# A nanobody interface on 5-hydroxyisourate hydrolase

The surface covered by this nanobody was a set of strands and adjoining loops on 5-hydroxyisourate hydrolase from Agaricales, where nonpolar side chains lay alongside histidines and positively charged residues.

Target sequence: MAKSPITCHVLDASLGKPAEGVEIQLQEFKPVQTAETSFKFDPLARGKTNTDGRCNDLLPPRGSEEAKAHNAELAPGTYKMIFRTKEYFDQTQRESFYPWVEISFTIEDATQHYHIPLLISPYSYTTYRGS

Starting binder sequence: EVQLVESGGGLVQAGGSLRLSCAASGFTVSDHIMGWYRQAPGKQRVVVASITPGGTIEYANSVKGRFTISRDNAKNTVYLQMNSLKPEDTAVYYCARAGVKDDDLIFSWGQGTQVTVSS

Here is the predicted structure of the unmutated complex.
Amino acid sequence: MAKSPITCHVLDASLGKPAEGVEIQLQEFKPVQTAETSFKFDPLARGKTNTDGRCNDLLPPRGSEEAKAHNAELAPGTYKMIFRTKEYFDQTQRESFYPWVEISFTIEDATQHYHIPLLISPYSYTTYRGS
Amino acid sequence: EVQLVESGGGLVQAGGSLRLSCAASGFTVSDHIMGWYRQAPGKQRVVVASITPGGTIEYANSVKGRFTISRDNAKNTVYLQMNSLKPEDTAVYYCARAGVKDDDLIFSWGQGTQVTVSS
Repeated sequence: MAKSPITCHVLDASLGKPAEGVEIQLQEFKPVQTAETSFKFDPLARGKTNTDGRCNDLLPPRGSEEAKAHNAELAPGTYKMIFRTKEYFDQTQRESFYPWVEISFTIEDATQHYHIPLLISPYSYTTYRGS
Repeated sequence: EVQLVESGGGLVQAGGSLRLSCAASGFTVSDHIMGWYRQAPGKQRVVVASITPGGTIEYANSVKGRFTISRDNAKNTVYLQMNSLKPEDTAVYYCARAGVKDDDLIFSWGQGTQVTVSS
């Protein structure tokens, strides 16, 4: 089963069900050499959670033709995943506190799979390290 | 295996009280977000109360001041004390855990217990 080396899963705790349609952006930390900036996070991938609240196709599978053709092989480094949770809650006309949720993480072993879970409510969220 | 067993439901007159219990096995309730949800006929299931591992509690606006969630870690049990019950509280009540199984975030549900509030 070929899937993205980085995946996520979003559950809606207020409704007790998967959070479908959450827009996801994955960014890569890029140290910069100019004196004007010390670092930035560059866009790497975008996705949207499916009916199960998952985004499993964020990056092409490791070693695939797509990964090689686009130089999208996962590398050790620091990454940030952005979850557009405000827009999600707006779809059901629920007020919420956070404009979005950002989760930063470091990959040291690029051969492993990394899963970013997120449990959301309008005024709280919880994450933990998956596999 | 994760199991959640609700009890304490029944028929009660408006203004009355009930206490629901959720006995958990296969995990420790204080390590997970636990919640009580309800589903009235023809409606979607929605949260009425939740408690985090750190003890933060949230209530739906419709039950604030009337319902109290608590847990007893020695008995591995979560409770919902329901006071000043109204006919609109009639529903099947479910205990739930939001937690990880096999590196995946899932809800685990009990079988539900019926609460019927007569006018």

Residues were numbered sequentially along each chain, without an antibody numbering scheme. At the start, the binder's framework met target residues A13 to G16, its CDR1 loop lay against target L119 and T126, and its CDR3 loop reached across target H9, L11, R54, P117 and Y128. Structures and outcomes were computed, not measured, with each swap judged by how a structure predictor scored the interface. Every trial was built on and compared with the best design so far, called the template.

## CDR3 along the strands

The first trial combined A98→F with I106→G, and predicted affinity increased. Both swaps entered the template. F98 kept alanine's contact with target L119 and also reached A13, while binder position 106 stayed at the margin of the interface. The loop's polar contacts were redistributed: binder D104 lost its bonds to target H9 and R54, and binder D102 formed salt bridges with target K3 and R54. Glycine may have let the loop settle differently, but neither swap was tested alone.

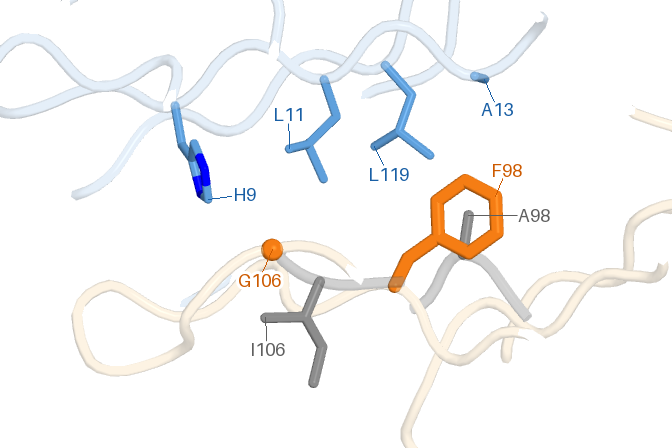
A98→F and I106→G near target H9, L11, A13 and L119, with old side chains gray, new ones orange and target residues blue. These views use one predicted model apiece and draw its polar contacts as dashes; the text follows the consensus of the predictions, so the two can differ.

With D102→T, the design ranked lower. Aspartate had paired with target K3 and R54, hydrogen-bonded to H113 and rested against H115, whereas threonine held no lasting contact. This basic patch probably favored a negative charge, which a hydroxyl could not supply.

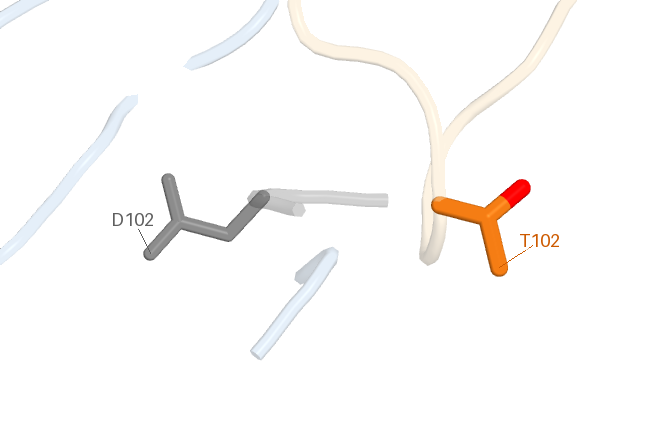
D102→T, with the old binder laid onto the new pose.

Pairing V100→I with D104→T caused a large decrease in predicted affinity. In the template, V100 lay against target P117 and Y128, and the backbone of binder D104 bonded to target R54. The variant could not be placed reliably, so its contacts offered no explanation.

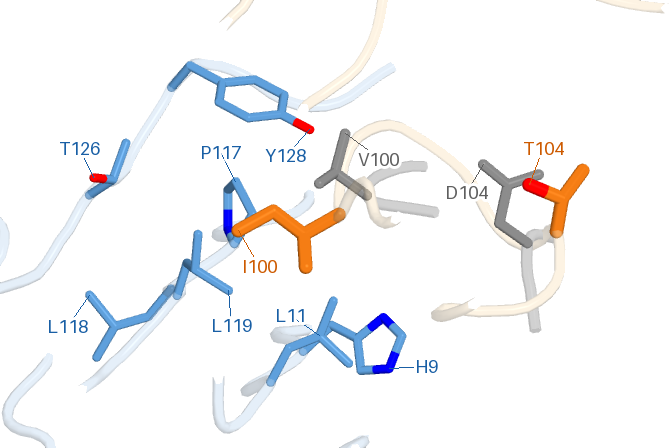
V100→I and D104→T near target H9, L11, P117, L119 and Y128.

## CDR1 and the base of CDR3

The variant carrying I33→F and D103→E ranked higher and became the template. Isoleucine had touched target L119 and Y128, and phenylalanine added T126, plausibly because its ring covered more of the strand surface. Binder position 103 went from grazing target R54 to having no stable partner, and binder G99 gained a backbone hydrogen bond to target H9. The contacts pointed toward F33, although the trial did not separate the swaps.

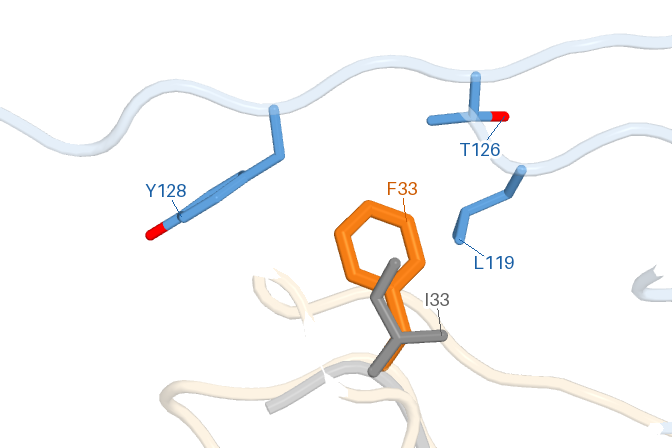
I33→F beside target L119, T126 and Y128.

G99→S was far inferior by the score. The backbone bond to target H9 disappeared, serine found no steady partner, and binder F33 and D102 lost contacts too. Glycine permits tight spacing and backbone angles unfavorable to other residues, so even a small side chain may have disturbed the loop.

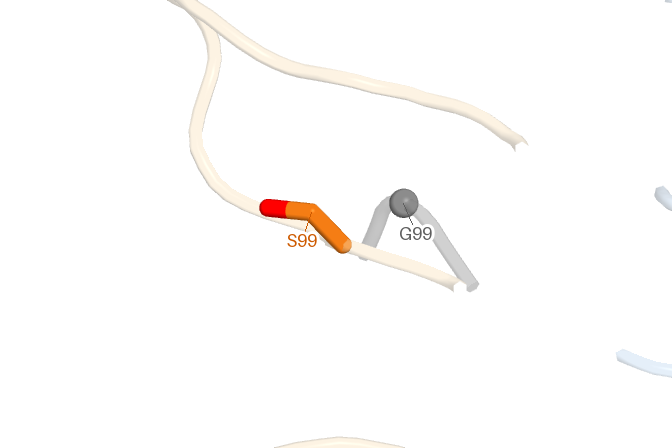
G99→S in the binder's CDR3.

## The flanks of CDR3

Predicted affinity decreased when K101→Q was combined with F107→Y. F107 had rested on target L11, G16 and K17. Tyrosine gained a hydrogen bond to the backbone of target D12 but gave up L11, possibly a poor exchange. Binder position 101 only brushed the target before and after, though a cost from glutamine could not be excluded.

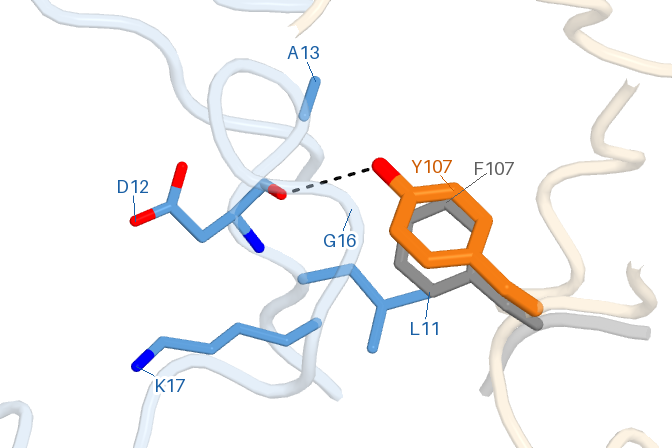
F107→Y among target L11, D12, A13, G16 and K17.

The next trial joined G99→Q to F107→Y and ranked far lower. No dependable pose emerged to show what became of glycine's bond to target H9 or the ring's packing against target L11. The result was consistent with a need for glycine at 99, without isolating it.

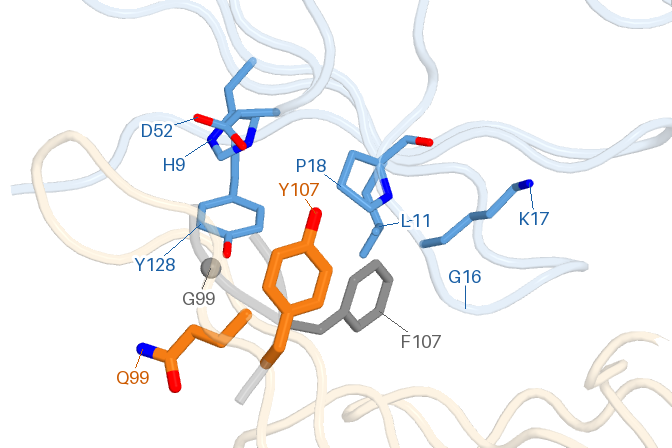
G99→Q and F107→Y near target H9, L11, G16 and K17.

For K101→E with G106→K, predicted affinity decreased sharply. Neither original residue had made more than a glancing contact, yet the binder shifted, and its F33 came away from target T126 and Y128. Either the charge reversal or the loss of a flexible glycine might have reshaped CDR3.

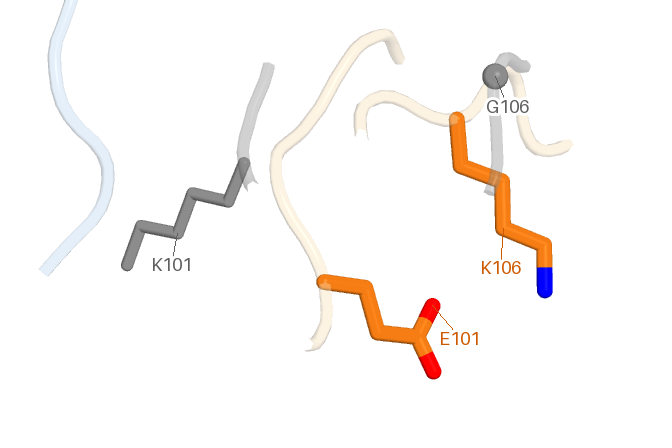
K101→E and G106→K, with the old binder superimposed on the new pose.

K101→S together with D104→E left the ranking essentially unchanged, and the template was kept. Serine, like lysine, only skimmed target H9, R54 and H115. Glutamate preserved the bond to target R54, as was reasonable for a contact made through the backbone.

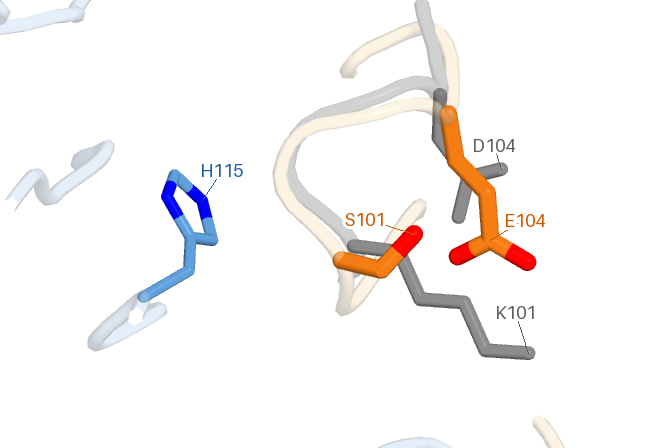
K101→S and D104→E, shown with target H115.

## The middle of CDR3 and its surroundings

A design with D31→F and D102→H ranked far below the template. D31 had scarcely reached target Y128, whereas binder D102 had held both target K3 and R54. Losing that charge was the likelier cause, but the swaps came together and the new pose was too uncertain to interpret.

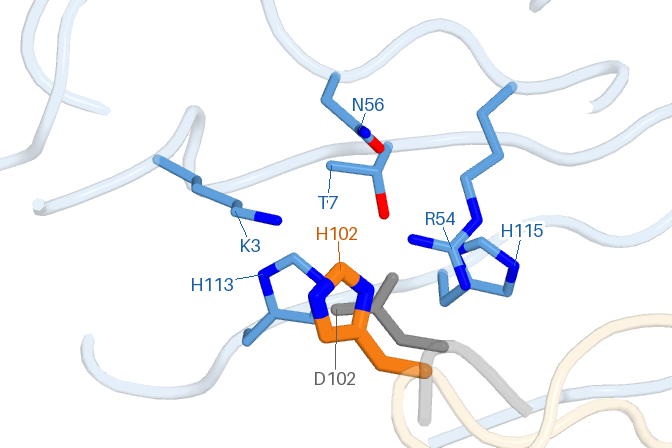
D102→H near target K3, R54, H113 and H115.

D102→T was then tried on the template containing F33 and E103, and predicted affinity decreased greatly. The salt bridges to target K3 and R54 were no longer possible, and no credible pose was found. Aspartate had thus outranked threonine in two backgrounds.

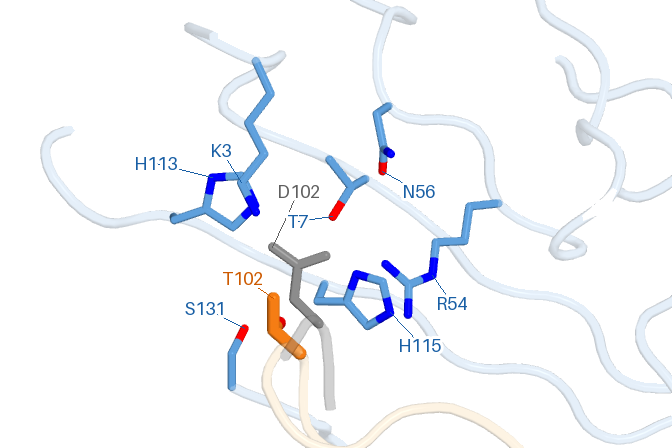
D102→T near target K3, R54, H113 and H115.

Combining T56→S with V100→A made little difference by the score, and neither was retained. Position 56, in CDR2, had no steady contact in either form. Alanine lost valine's packing on target P117 and only grazed Y128, but binder L105 gained contact with target H9 and P117, perhaps compensating.

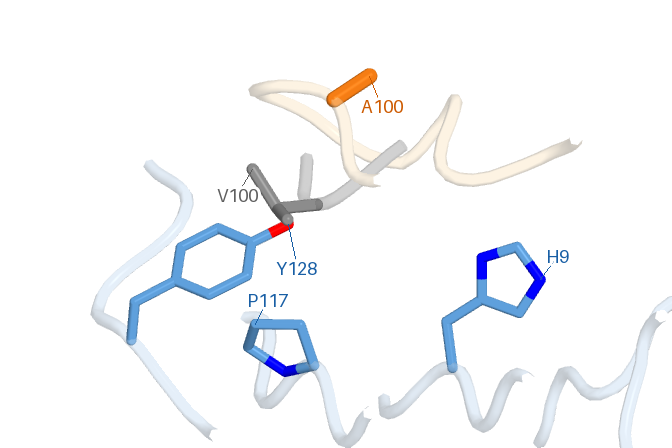
V100→A beside target H9, P117 and Y128.

The pair F98→P and D104→Y was inferior by the score. Proline kept target L119 but not A13, and tyrosine maintained the backbone bond to target R54. Binder F33, however, lost its packing against target T126 and Y128. Proline's rigidity or tyrosine's bulk could have been responsible.

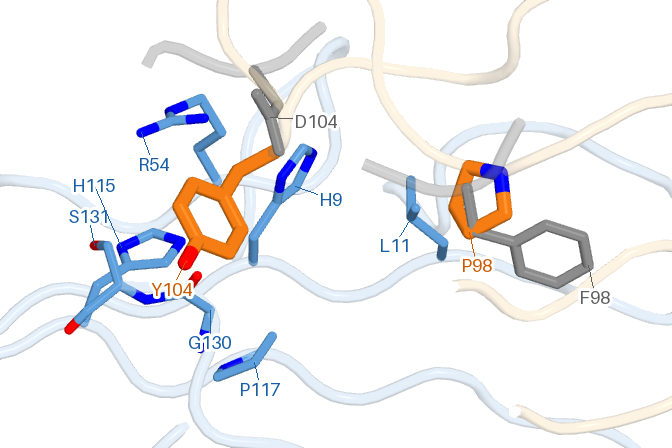
F98→P and D104→Y near target H9, L11, R54 and H115.

When G99→F accompanied F107→Y, the design ranked much lower. The pose moved, F99 merely brushed target Y128 in place of glycine's bond to target H9, and binder Y107 lacked the contact with target K17. All three designs replacing G99 had fallen steeply, suggesting that the position accommodated side chains poorly.

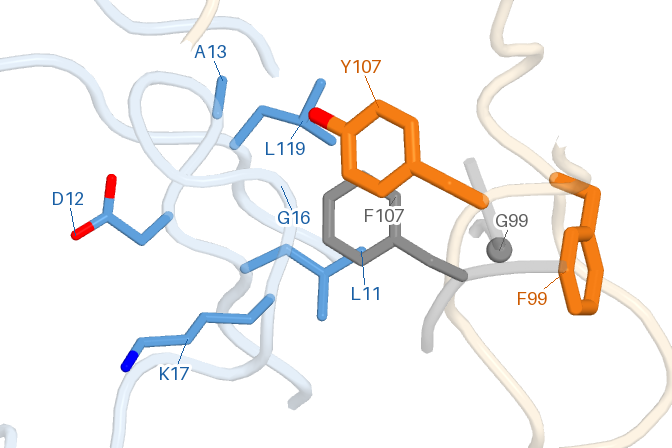
G99→F and F107→Y near target L11, G16, K17 and L119.

Predicted affinity decreased markedly with D102→Y and F107→Y. Y102 lay against target K3, T7, N56, H113 and H115 and kept the backbone bond to R54, but formed no salt bridges. Binder Y107 exchanged target G16 and K17 for P18. Broader packing apparently did not replace charge at 102, although the second swap may have contributed.

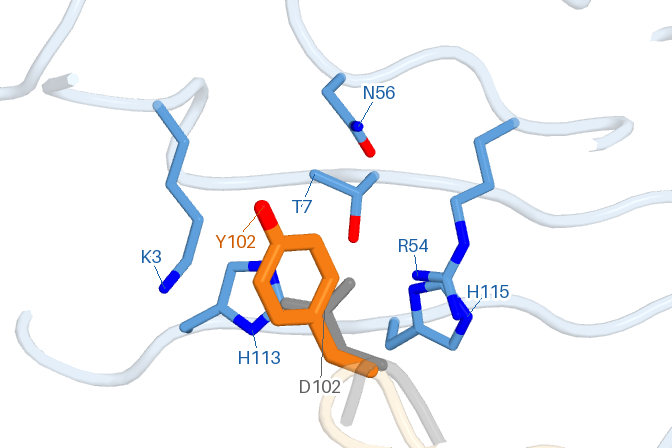
D102→Y among target K3, T7, R54, N56, H113 and H115.

## The patch around target L119

The single swap F98→A, restoring the starting residue, ranked far higher and gave the new template. Alanine still touched target L119, while binder F33 took over the contact with target A13 and gained a backbone hydrogen bond to target Y128. Binder K101 also reached target G130. The rings at 33 and 98 may have been competing for space. The contacts of binder F33 with target T126 and binder G99 with target H9 were lost, so neither was required for a high rank.

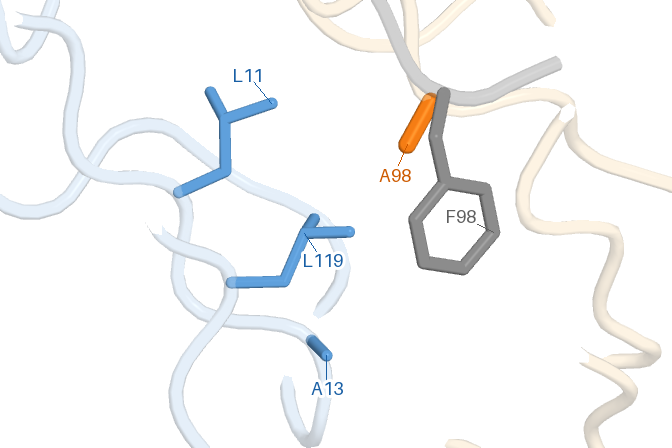
F98→A beside target L11, A13 and L119.

V100→F decreased predicted affinity. The ring kept valine's contacts with target P117 and Y128 and added L11 and L119, but binder K101 left target G130 and binder D102 lost its hydrogen bond to target H113. The extra bulk probably displaced its neighbours in the loop.

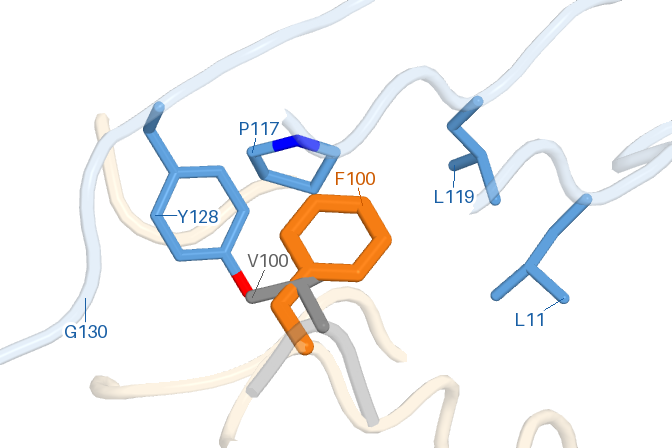
V100→F among target L11, P117, L119, Y128 and G130.

## The interface as a whole

The best design overall was the template produced by F98→A. It ranked far above the starting sequence and differed from it by I33→F, D103→E and I106→G.

Final binder sequence: EVQLVESGGGLVQAGGSLRLSCAASGFTVSDHFMGWYRQAPGKQRVVVASITPGGTIEYANSVKGRFTISRDNAKNTVYLQMNSLKPEDTAVYYCARAGVKDEDLGFSWGQGTQVTVSS

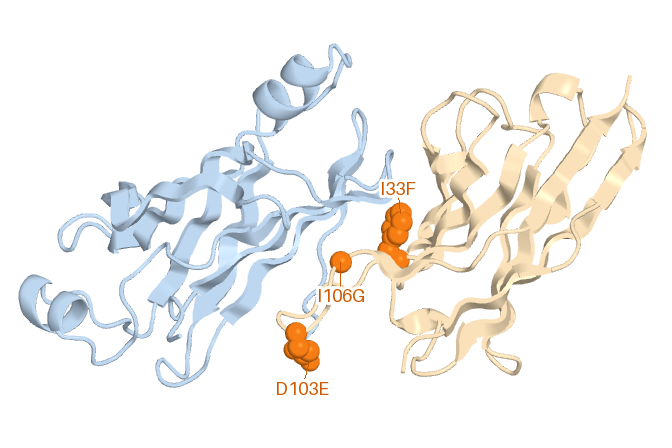
The final complex, with the target pale blue, the binder pale orange and side chains that differ from the start as orange spheres.

In this confidently predicted complex, the binder's framework residues Y37, V47 and W109 held target A13 to G16, and its CDR2 residues P53 and E58 met target Y128 and S124, respectively. None of these was varied.

Among the positions tested, the predictions most clearly favored aspartate at binder position 102, facing target K3 and R54, and glycine at 99. Over target P117, L119 and Y128, they favored an aromatic ring at binder position 33 alongside alanine at 98 and a modest nonpolar residue, valine or alanine, at 100. Glycine at 106 and phenylalanine at 107, the latter against target L11, G16 and K17, were supported only by paired swaps, while 56, 101 and 104 tolerated some polar alternatives. The changes to avoid, by these predictions, were removing the charge at 102, adding a side chain at 99, and placing large rings at 98 or 100 alongside F33, even where those rings touched more of the target.